Tuning a nanobody against an ABM domain protein

How do you grip a surface that mixes charge with grease? This site, on an ABM domain-containing protein from Pseudomonadota, sets acidic side chains and arginines beside hydrophobic residues and exposed backbone. A binder has to cover the nonpolar parts while giving polar groups something in exchange for the water they lose.

The target sequence: MILRIWRARSIGAGVERYGRHFQDRVVPDLRGRPGFLGATLSRRSVGDATELMVETRWASLDAIRAFAGEAAEAAVVEPEAREVLIDYDERVAHYEIVTEADAAPRAE

The starting binder, a nanobody: QVQLVESGGGLVQAGGSLRLSCAASGFTVSEYNMAWYRQAPGKEREWVAAIFVTDDAPKYADSVKGRFTISRDNAKNTVYLQMNSLKPEDTAVYYCYVNAGKKYWGQGTQVTVSA

Backbone model:
Amino acid sequence: MILRIWRARSIGAGVERYGRHFQDRVVPDLRGRPGFLGATLSRRSVGDATELMVETRWASLDAIRAFAGEAAEAAVVEPEAREVLIDYDERVAHYEIVTEADAAPRAE
Amino acid sequence: QVQLVESGGGLVQAGGSLRLSCAASGFTVSEYNMAWYRQAPGKEREWVAAIFVTDDAPKYADSVKGRFTISRDNAKNTVYLQMNSLKPEDTAVYYCYVNAGKKYWGQGTQVTVSA
């Protein structure tokens, strides 16, 4: 299972507009794709700006290539997203998920 | 080939003004969000101001609000930073920035504000 991490920065209304874009375009596009397992949009303050992070989870690197193309590390950034961001990763990071733990153990 | 070339830095007394210019080539400034950053000696580079391709008003770091104005001249393909009421803490190298498929920085222009 692969974690794909993309980061961006914006300010003021641009942060909320990216949240809209994520819900209205990014998530629906991903849900139809084989091997997509889920996504999270997170944020934090960095000085007077806001850093955004999109984490997507995938069954395999091959599933990511089917989504992002042969250059899997290239970010997929729609023109509408570029309009509301002052900065963003043009290349993403991929991590193999080694271990996950839930807050509550599975009951047997 | 994308290039950003800053100019207009210099030495100025506190309370003075400078206008920085960022001449862009290889892209159209009206099609990309652009920003100014600054870096003081021994500090990390910090965001100062941004201008958006949308109709949204420009945005500023709290430390410069009311003193600095970012603007754009599309005919000259240039972005400006008007800096008024300068303070010694504004002393830094100022960088123009755009992400136009890749991250592009200018070479920087030194601004020094003496007491």

Residues are numbered sequentially along each chain, not by an antibody scheme. Every mutation is in the nanobody, and each mutant is compared with the current lead, initially the starting design. All structures and outcomes come from prediction rather than measurement, so real binding may differ.

1. Problem: What is the binding outcome of V53P, in CDR2? Solution: A predicted reduction. Val53 rests against the target's Glu83, whereas the proline mutant cannot be placed on the target with confidence. Proline restricts the backbone and removes its NH, which may distort the loop.

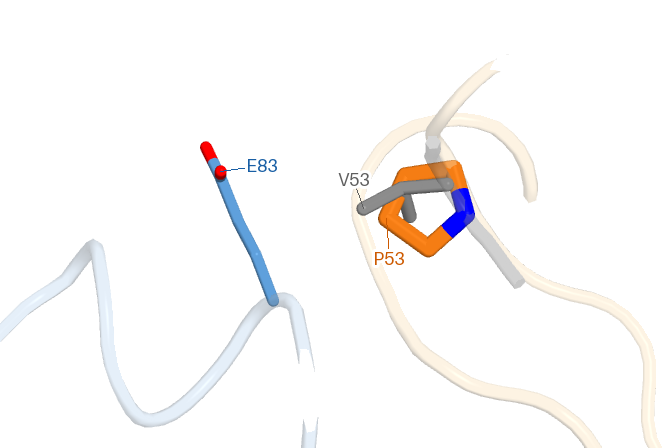
V53P laid onto the earlier design's pose beside target Glu83, with the old side chain gray, the new one orange and target residues blue. These views use one predicted model apiece and draw its polar contacts as dashes; some don't hold up in repeat predictions, and the text doesn't count them.

2. Problem: Does Y97D, in CDR3, bind less or more avidly than the current lead? Solution: Less avidly, the model predicts. Tyr97 lies against the target's Asp87 and hydrogen-bonds to it, but the mutant has no reliable pose. Aspartate probably suffers both from losing the ring and from facing another negative charge.

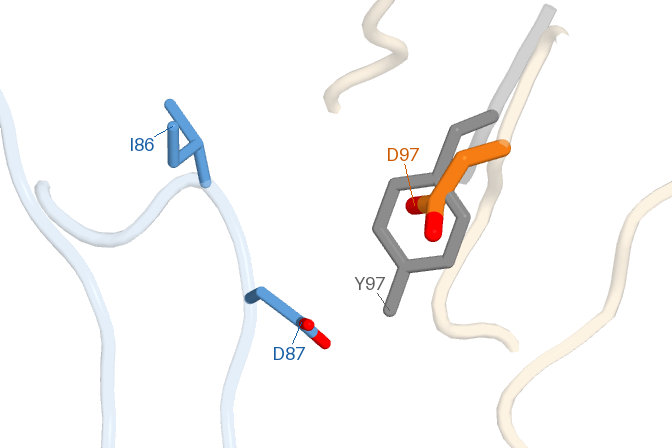
Y97D with target Ile86 and Asp87.

3. Problem: How does N99Y, in CDR3, alter the interaction? Solution: It is predicted to diminish it. Asn99 hydrogen-bonds to the target's Asp87 and Tyr88, including the Tyr88 backbone, and also packs against that tyrosine. The mutant's placement is uncertain, and a bulky ring seems a poor substitute for a compact amide.

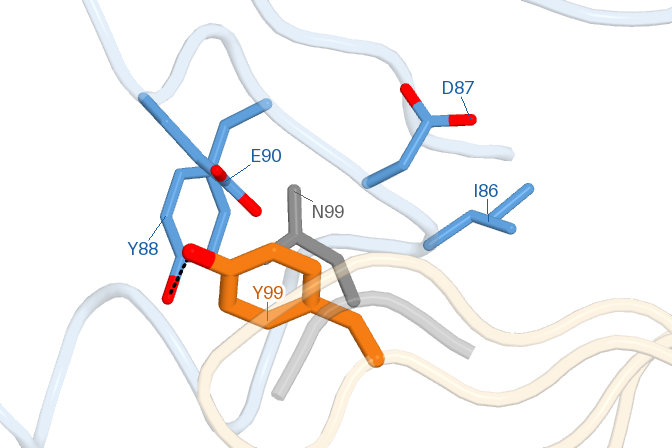
N99Y with target Ile86, Asp87, Tyr88 and Glu90.

4. Problem: With N99I, is binding tightened or loosened? Solution: Loosened, by the look of the prediction. Isoleucine is nearer asparagine's size, yet again no dependable pose emerges. Its side chain cannot hydrogen-bond to the target's Asp87 or Tyr88, which suggests that this position needs polar chemistry as well as fit.

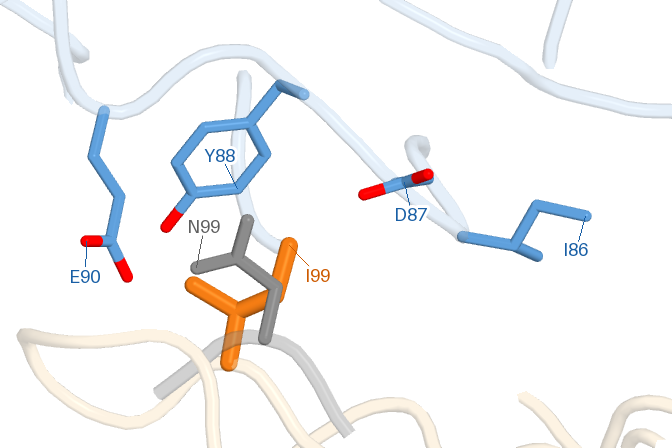
N99I with target Ile86, Asp87, Tyr88 and Glu90.

5. Problem: What does K102G, in CDR3, do to affinity? Solution: Predicted affinity increases, and this mutant becomes the current lead. Lys102 only grazes the target's Glu90, as does Gly102, so these contacts do not explain the gain. Glycine may let the loop bend more comfortably.

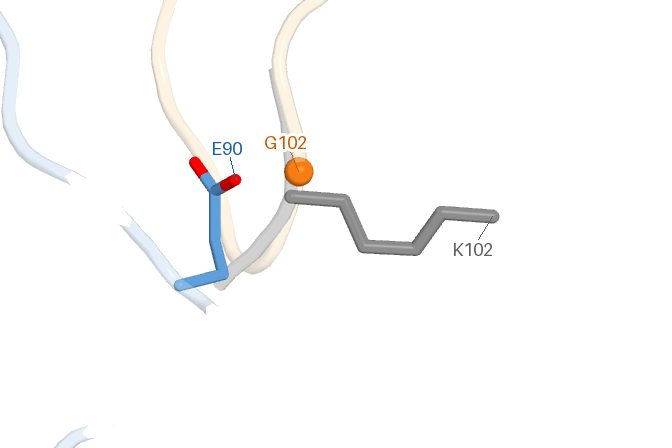
K102G with target Glu90.

6. Problem: How does F52L, in CDR2, rate as a change to binding? Solution: Very harmful, according to the model. Phe52 packs against the target's Ile86, and with leucine the complex no longer settles convincingly. Both are hydrophobic, so the broad, flat shape of the ring may be what counts.

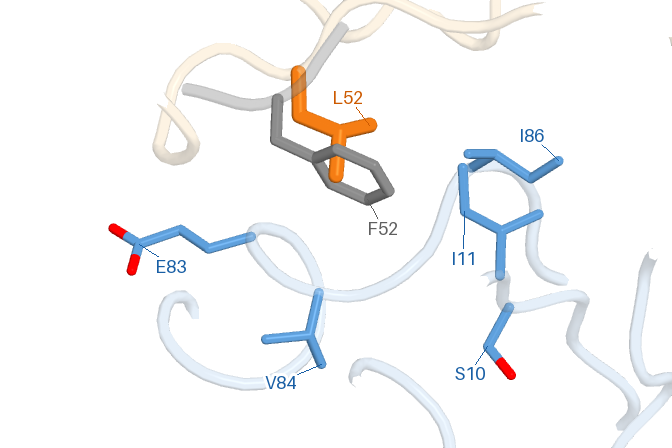
F52L with target Ser10, Ile11, Glu83, Val84 and Ile86.

7. Problem: What is the binding outcome of N99I, now on the lead carrying Gly102? Solution: A large predicted reduction. In this lead, Asn99 hydrogen-bonds to the target's Asp87, Glu90 and Tyr88 backbone while resting against Tyr88. Isoleucine again leaves the pose in doubt, consistent with a need for those polar links.

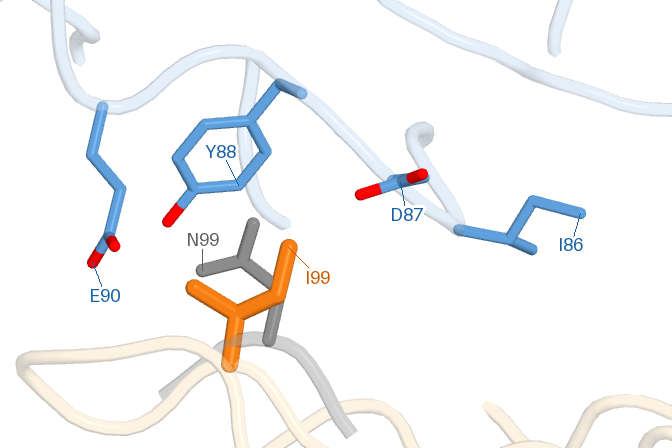
N99I with target Ile86, Asp87, Tyr88 and Glu90.

8. Problem: Does G101R, in CDR3, bind less or more avidly? Solution: Far less avidly, in the prediction. Gly101 just brushes the target's Tyr88 and Glu90, and the mutant finds no trustworthy position. Arginine might seem a good partner for glutamate, but the loop may need glycine's flexibility or small size.

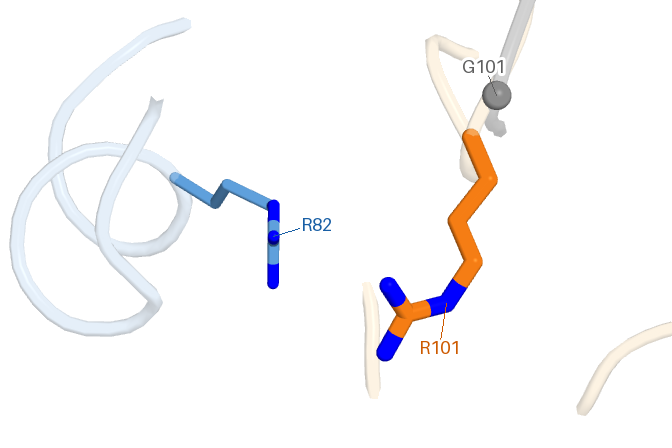
G101R with target Arg82.

9. Problem: How does D56E, in CDR2, alter the interaction? Solution: The computed interaction is greatly diminished. Asp56 forms a salt bridge with the target's Arg17, while the glutamate mutant cannot be confidently positioned. The charge is unchanged, so the extra methylene may misplace the carboxylate or disturb the loop.

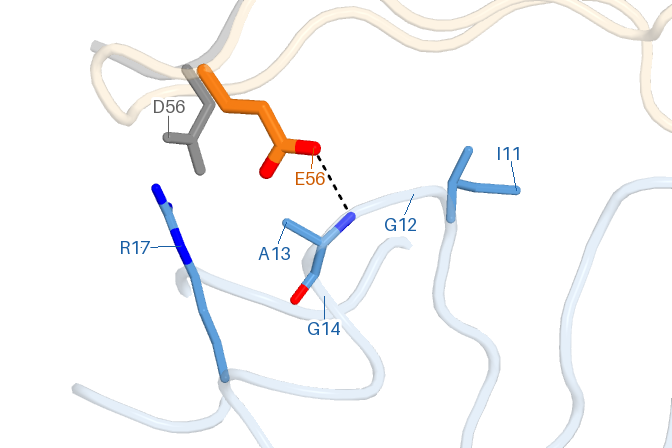
D56E with target Ile11, Gly12, Ala13, Gly14 and Arg17.

10. Problem: With T54S, in CDR2, is binding tightened or loosened? Solution: Loosened, as modelled. Thr54 leans on the target's Glu83, but Ser54 makes no consistent contact, and the binder's Val53 loses its hold on Glu83 too. Threonine's methyl group seems to help seat this stretch of loop.

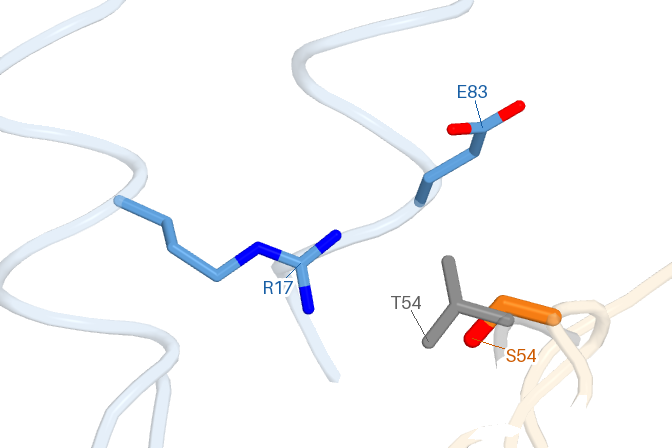
T54S with target Arg17 and Glu83.

11. Problem: What does F52Y do to affinity? Solution: Predicted affinity falls sharply. The packing of Phe52 on the target's Ile86 gives way to an unresolved pose. The added hydroxyl may be crowded or lack a partner, and together with the leucine result this points to a snug, nonpolar fit.

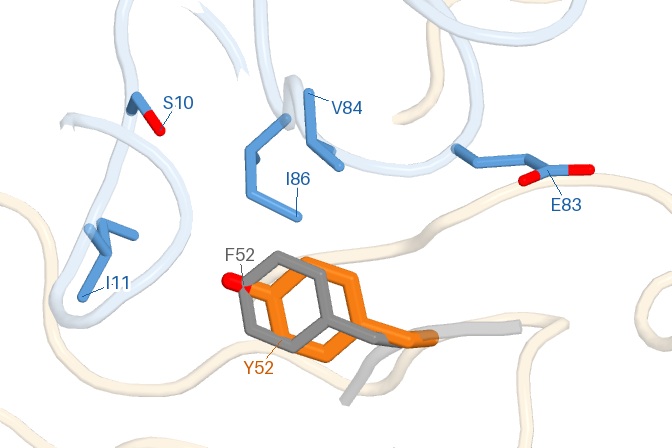
F52Y with target Ser10, Ile11, Glu83, Val84 and Ile86.

12. Problem: How does D56S rate as a change to binding? Solution: Very harmful, the model suggests. Serine cannot form a salt bridge with the target's Arg17, and no credible pose is found. Since glutamate also fares badly, this position appears to favor aspartate's combination of charge and short reach.

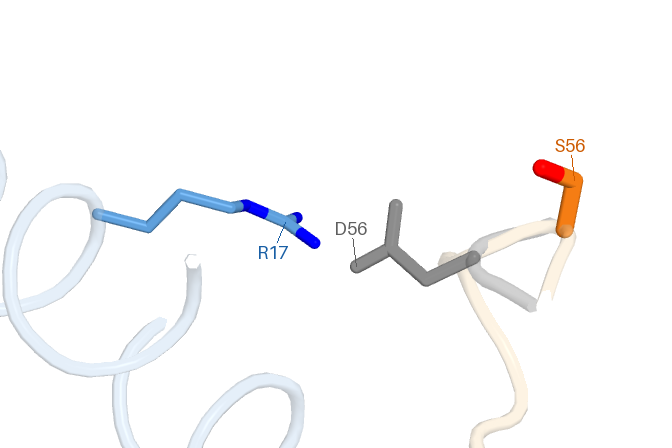
D56S with target Arg17.

13. Problem: What is the binding outcome of A50L, in CDR2? Solution: A steep predicted drop. Ala50 makes only glancing contact with the target's Ile11 and Ile86, and the leucine mutant has no assured placement. The neighbors are suitably hydrophobic, but there is probably too little room for a larger side chain.

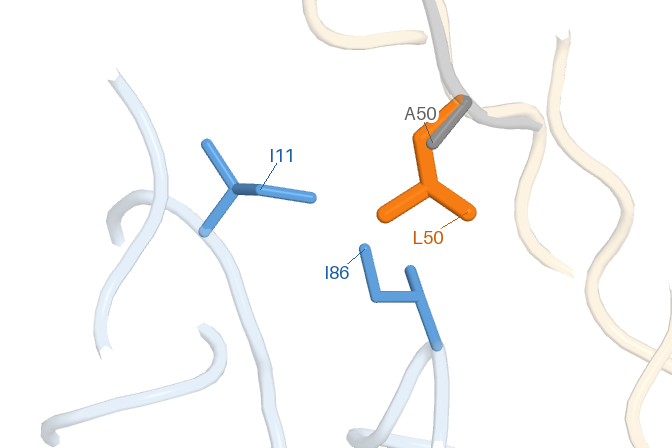
A50L laid onto the earlier design's pose, with target Ile11 and Ile86.

14. Problem: Does V53I bind less or more avidly? Solution: More avidly, by prediction, and it becomes the current lead. Like valine, Ile53 sits against the target's Glu83. It keeps the branched shape without proline's backbone constraint, and its extra carbon may cover the nonpolar stem of the glutamate better.

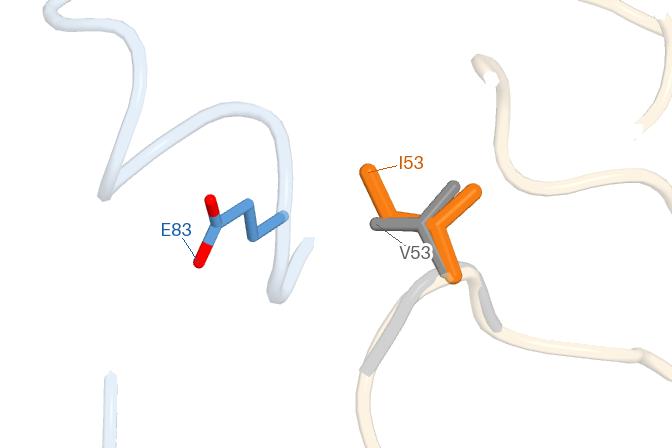
V53I with target Glu83.

15. Problem: How does K59N, in CDR2, alter the interaction? Solution: The predicted interaction is essentially unaltered, so the lead stays. Asn59 packs against the target's Ile11 as Lys59 does, suggesting that the charge is dispensable. The binder's Phe52 picks up contacts with target Ile11 and Val84, to no clear benefit.

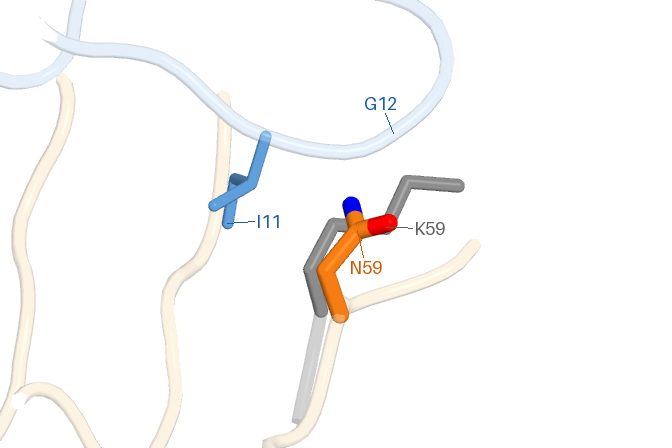
K59N with target Ile11 and Gly12.

16. Problem: With Y97F, is binding tightened or loosened? Solution: Tightened, in the model, making this the current lead. Phe97 gives up the hydrogen bond to the target's Asp87 but still lies against it. The binder's Lys103 now packs on Asp87 too, and its framework Trp47 reaches target Ala49. Set beside Y97D, this suggests that the ring matters more than the hydroxyl.

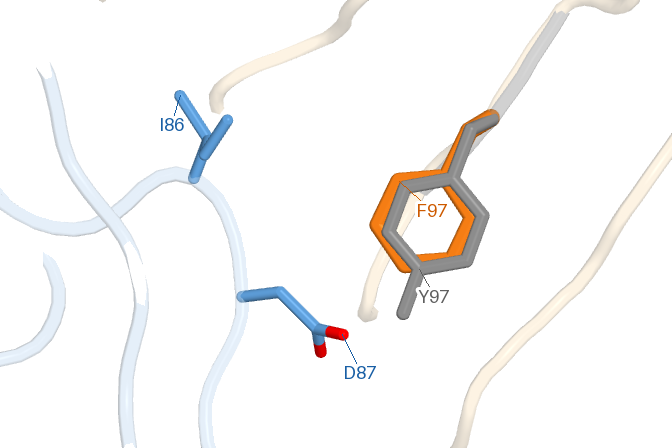
Y97F with target Ile86 and Asp87.

17. Problem: What does N33Q, in CDR1, do to affinity? Solution: Computed affinity decreases greatly. Asn33 hydrogen-bonds to the target's backbone at Arg82, Glu83 and Leu85. Gln33 keeps the Arg82 and Glu83 bonds and packs on Glu83 and Ile86, but misses Leu85. The binder's Trp47 and Asp62 also lose their packing on target Ala49 and Asp48, respectively, so the longer amide may nudge the whole nanobody out of place.

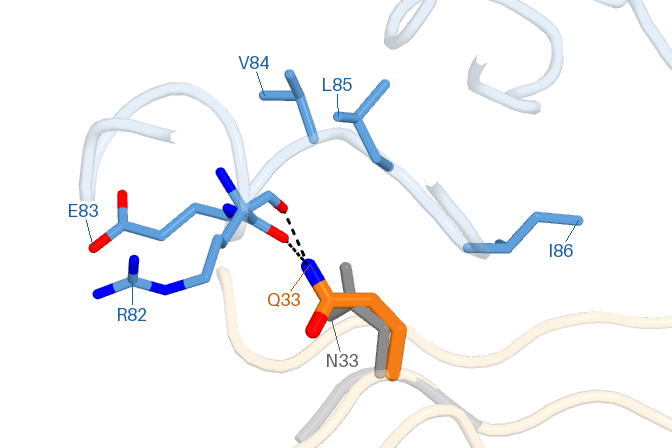
N33Q with target Arg82, Glu83, Val84, Leu85 and Ile86.

18. Problem: How does K59N rate on the lead that now carries Phe97? Solution: Most likely neutral for predicted binding, and it is not kept. Either residue touches the target's Ile11. The binder's Ala50 gains packing on target Ile11 and Ile86, and its Phe52 on Ile11, but added contacts again bring no evident advantage.

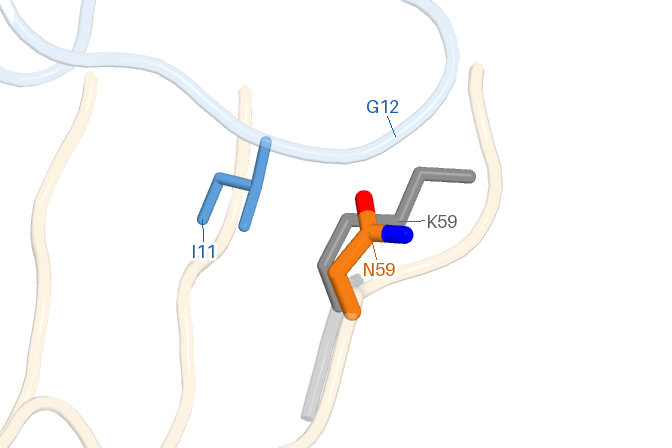
K59N with target Ile11 and Gly12.

19. Problem: What is the binding outcome of A57E, in CDR2? Solution: No meaningful predicted shift, so the lead is unchanged. Neither Ala57 nor Glu57 holds a steady contact with the target. The binder's Thr54 gains packing on target Glu83, while its Asp56 loses the salt bridge to Arg17. These changes may offset each other, or the bridge may be only part of what Asp56 contributes.

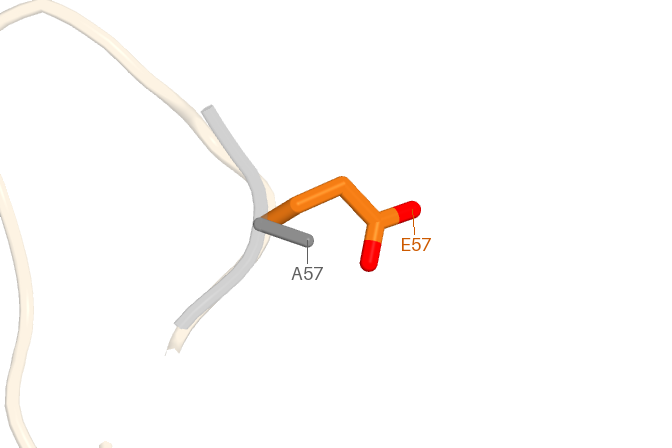
A57E, with no target residue close enough to be drawn.

The best design overall is V53I/Y97F/K102G. It is predicted to bind far better than the starting nanobody, although the modelled interface is only moderately confident.

The final sequence: QVQLVESGGGLVQAGGSLRLSCAASGFTVSEYNMAWYRQAPGKEREWVAAIFITDDAPKYADSVKGRFTISRDNAKNTVYLQMNSLKPEDTAVYYCFVNAGGKYWGQGTQVTVSA

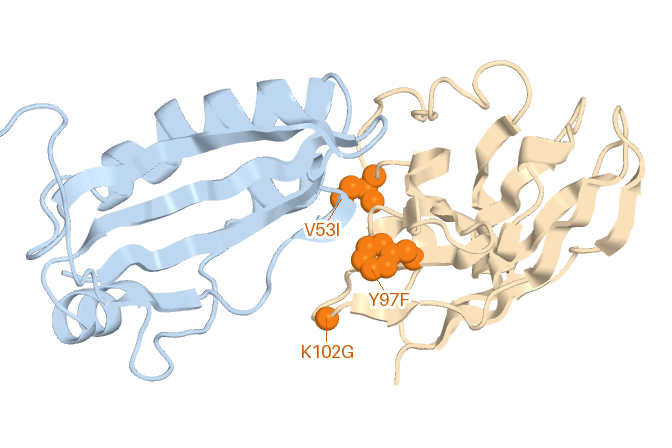
The whole final complex, with the target pale blue, the binder pale orange and side chains that differ from the start as orange spheres.

So what does this target want? The predictions favor short amides along its stretch from Arg82 to Glu90. The binder's Asn33 meets the backbone of Arg82, Glu83 and Leu85, and its Asn99 meets Asp87, Glu90 and the Tyr88 backbone. They also favor aspartate at binder position 56, facing target Arg17. The binder's Lys103 forms salt bridges with Asp87 and Glu90 despite lying near the target's Arg9, and its framework residues Trp47, Ala61 and Asp62 gather around target Asp48, though none of these is tested by mutation.

For packing, the predictions favor Phe52 against target Ile86, Phe97 against Asp87, and Ile53 and Thr54 beside Glu83. Small residues suit the binder at Ala50, Gly101 and Gly102, while positions 57 and 59 tolerate the changes tried.

The changes to avoid, on these predictions, are added bulk at binder positions 50 and 101, proline at 53, serine at 54, an acid at 97, and leucine or tyrosine at 52. Replacing Asn33, Asp56 or Asn99 is disfavored too, and at 33 and 56 even the same functional group, set one carbon farther out, carries a large predicted cost.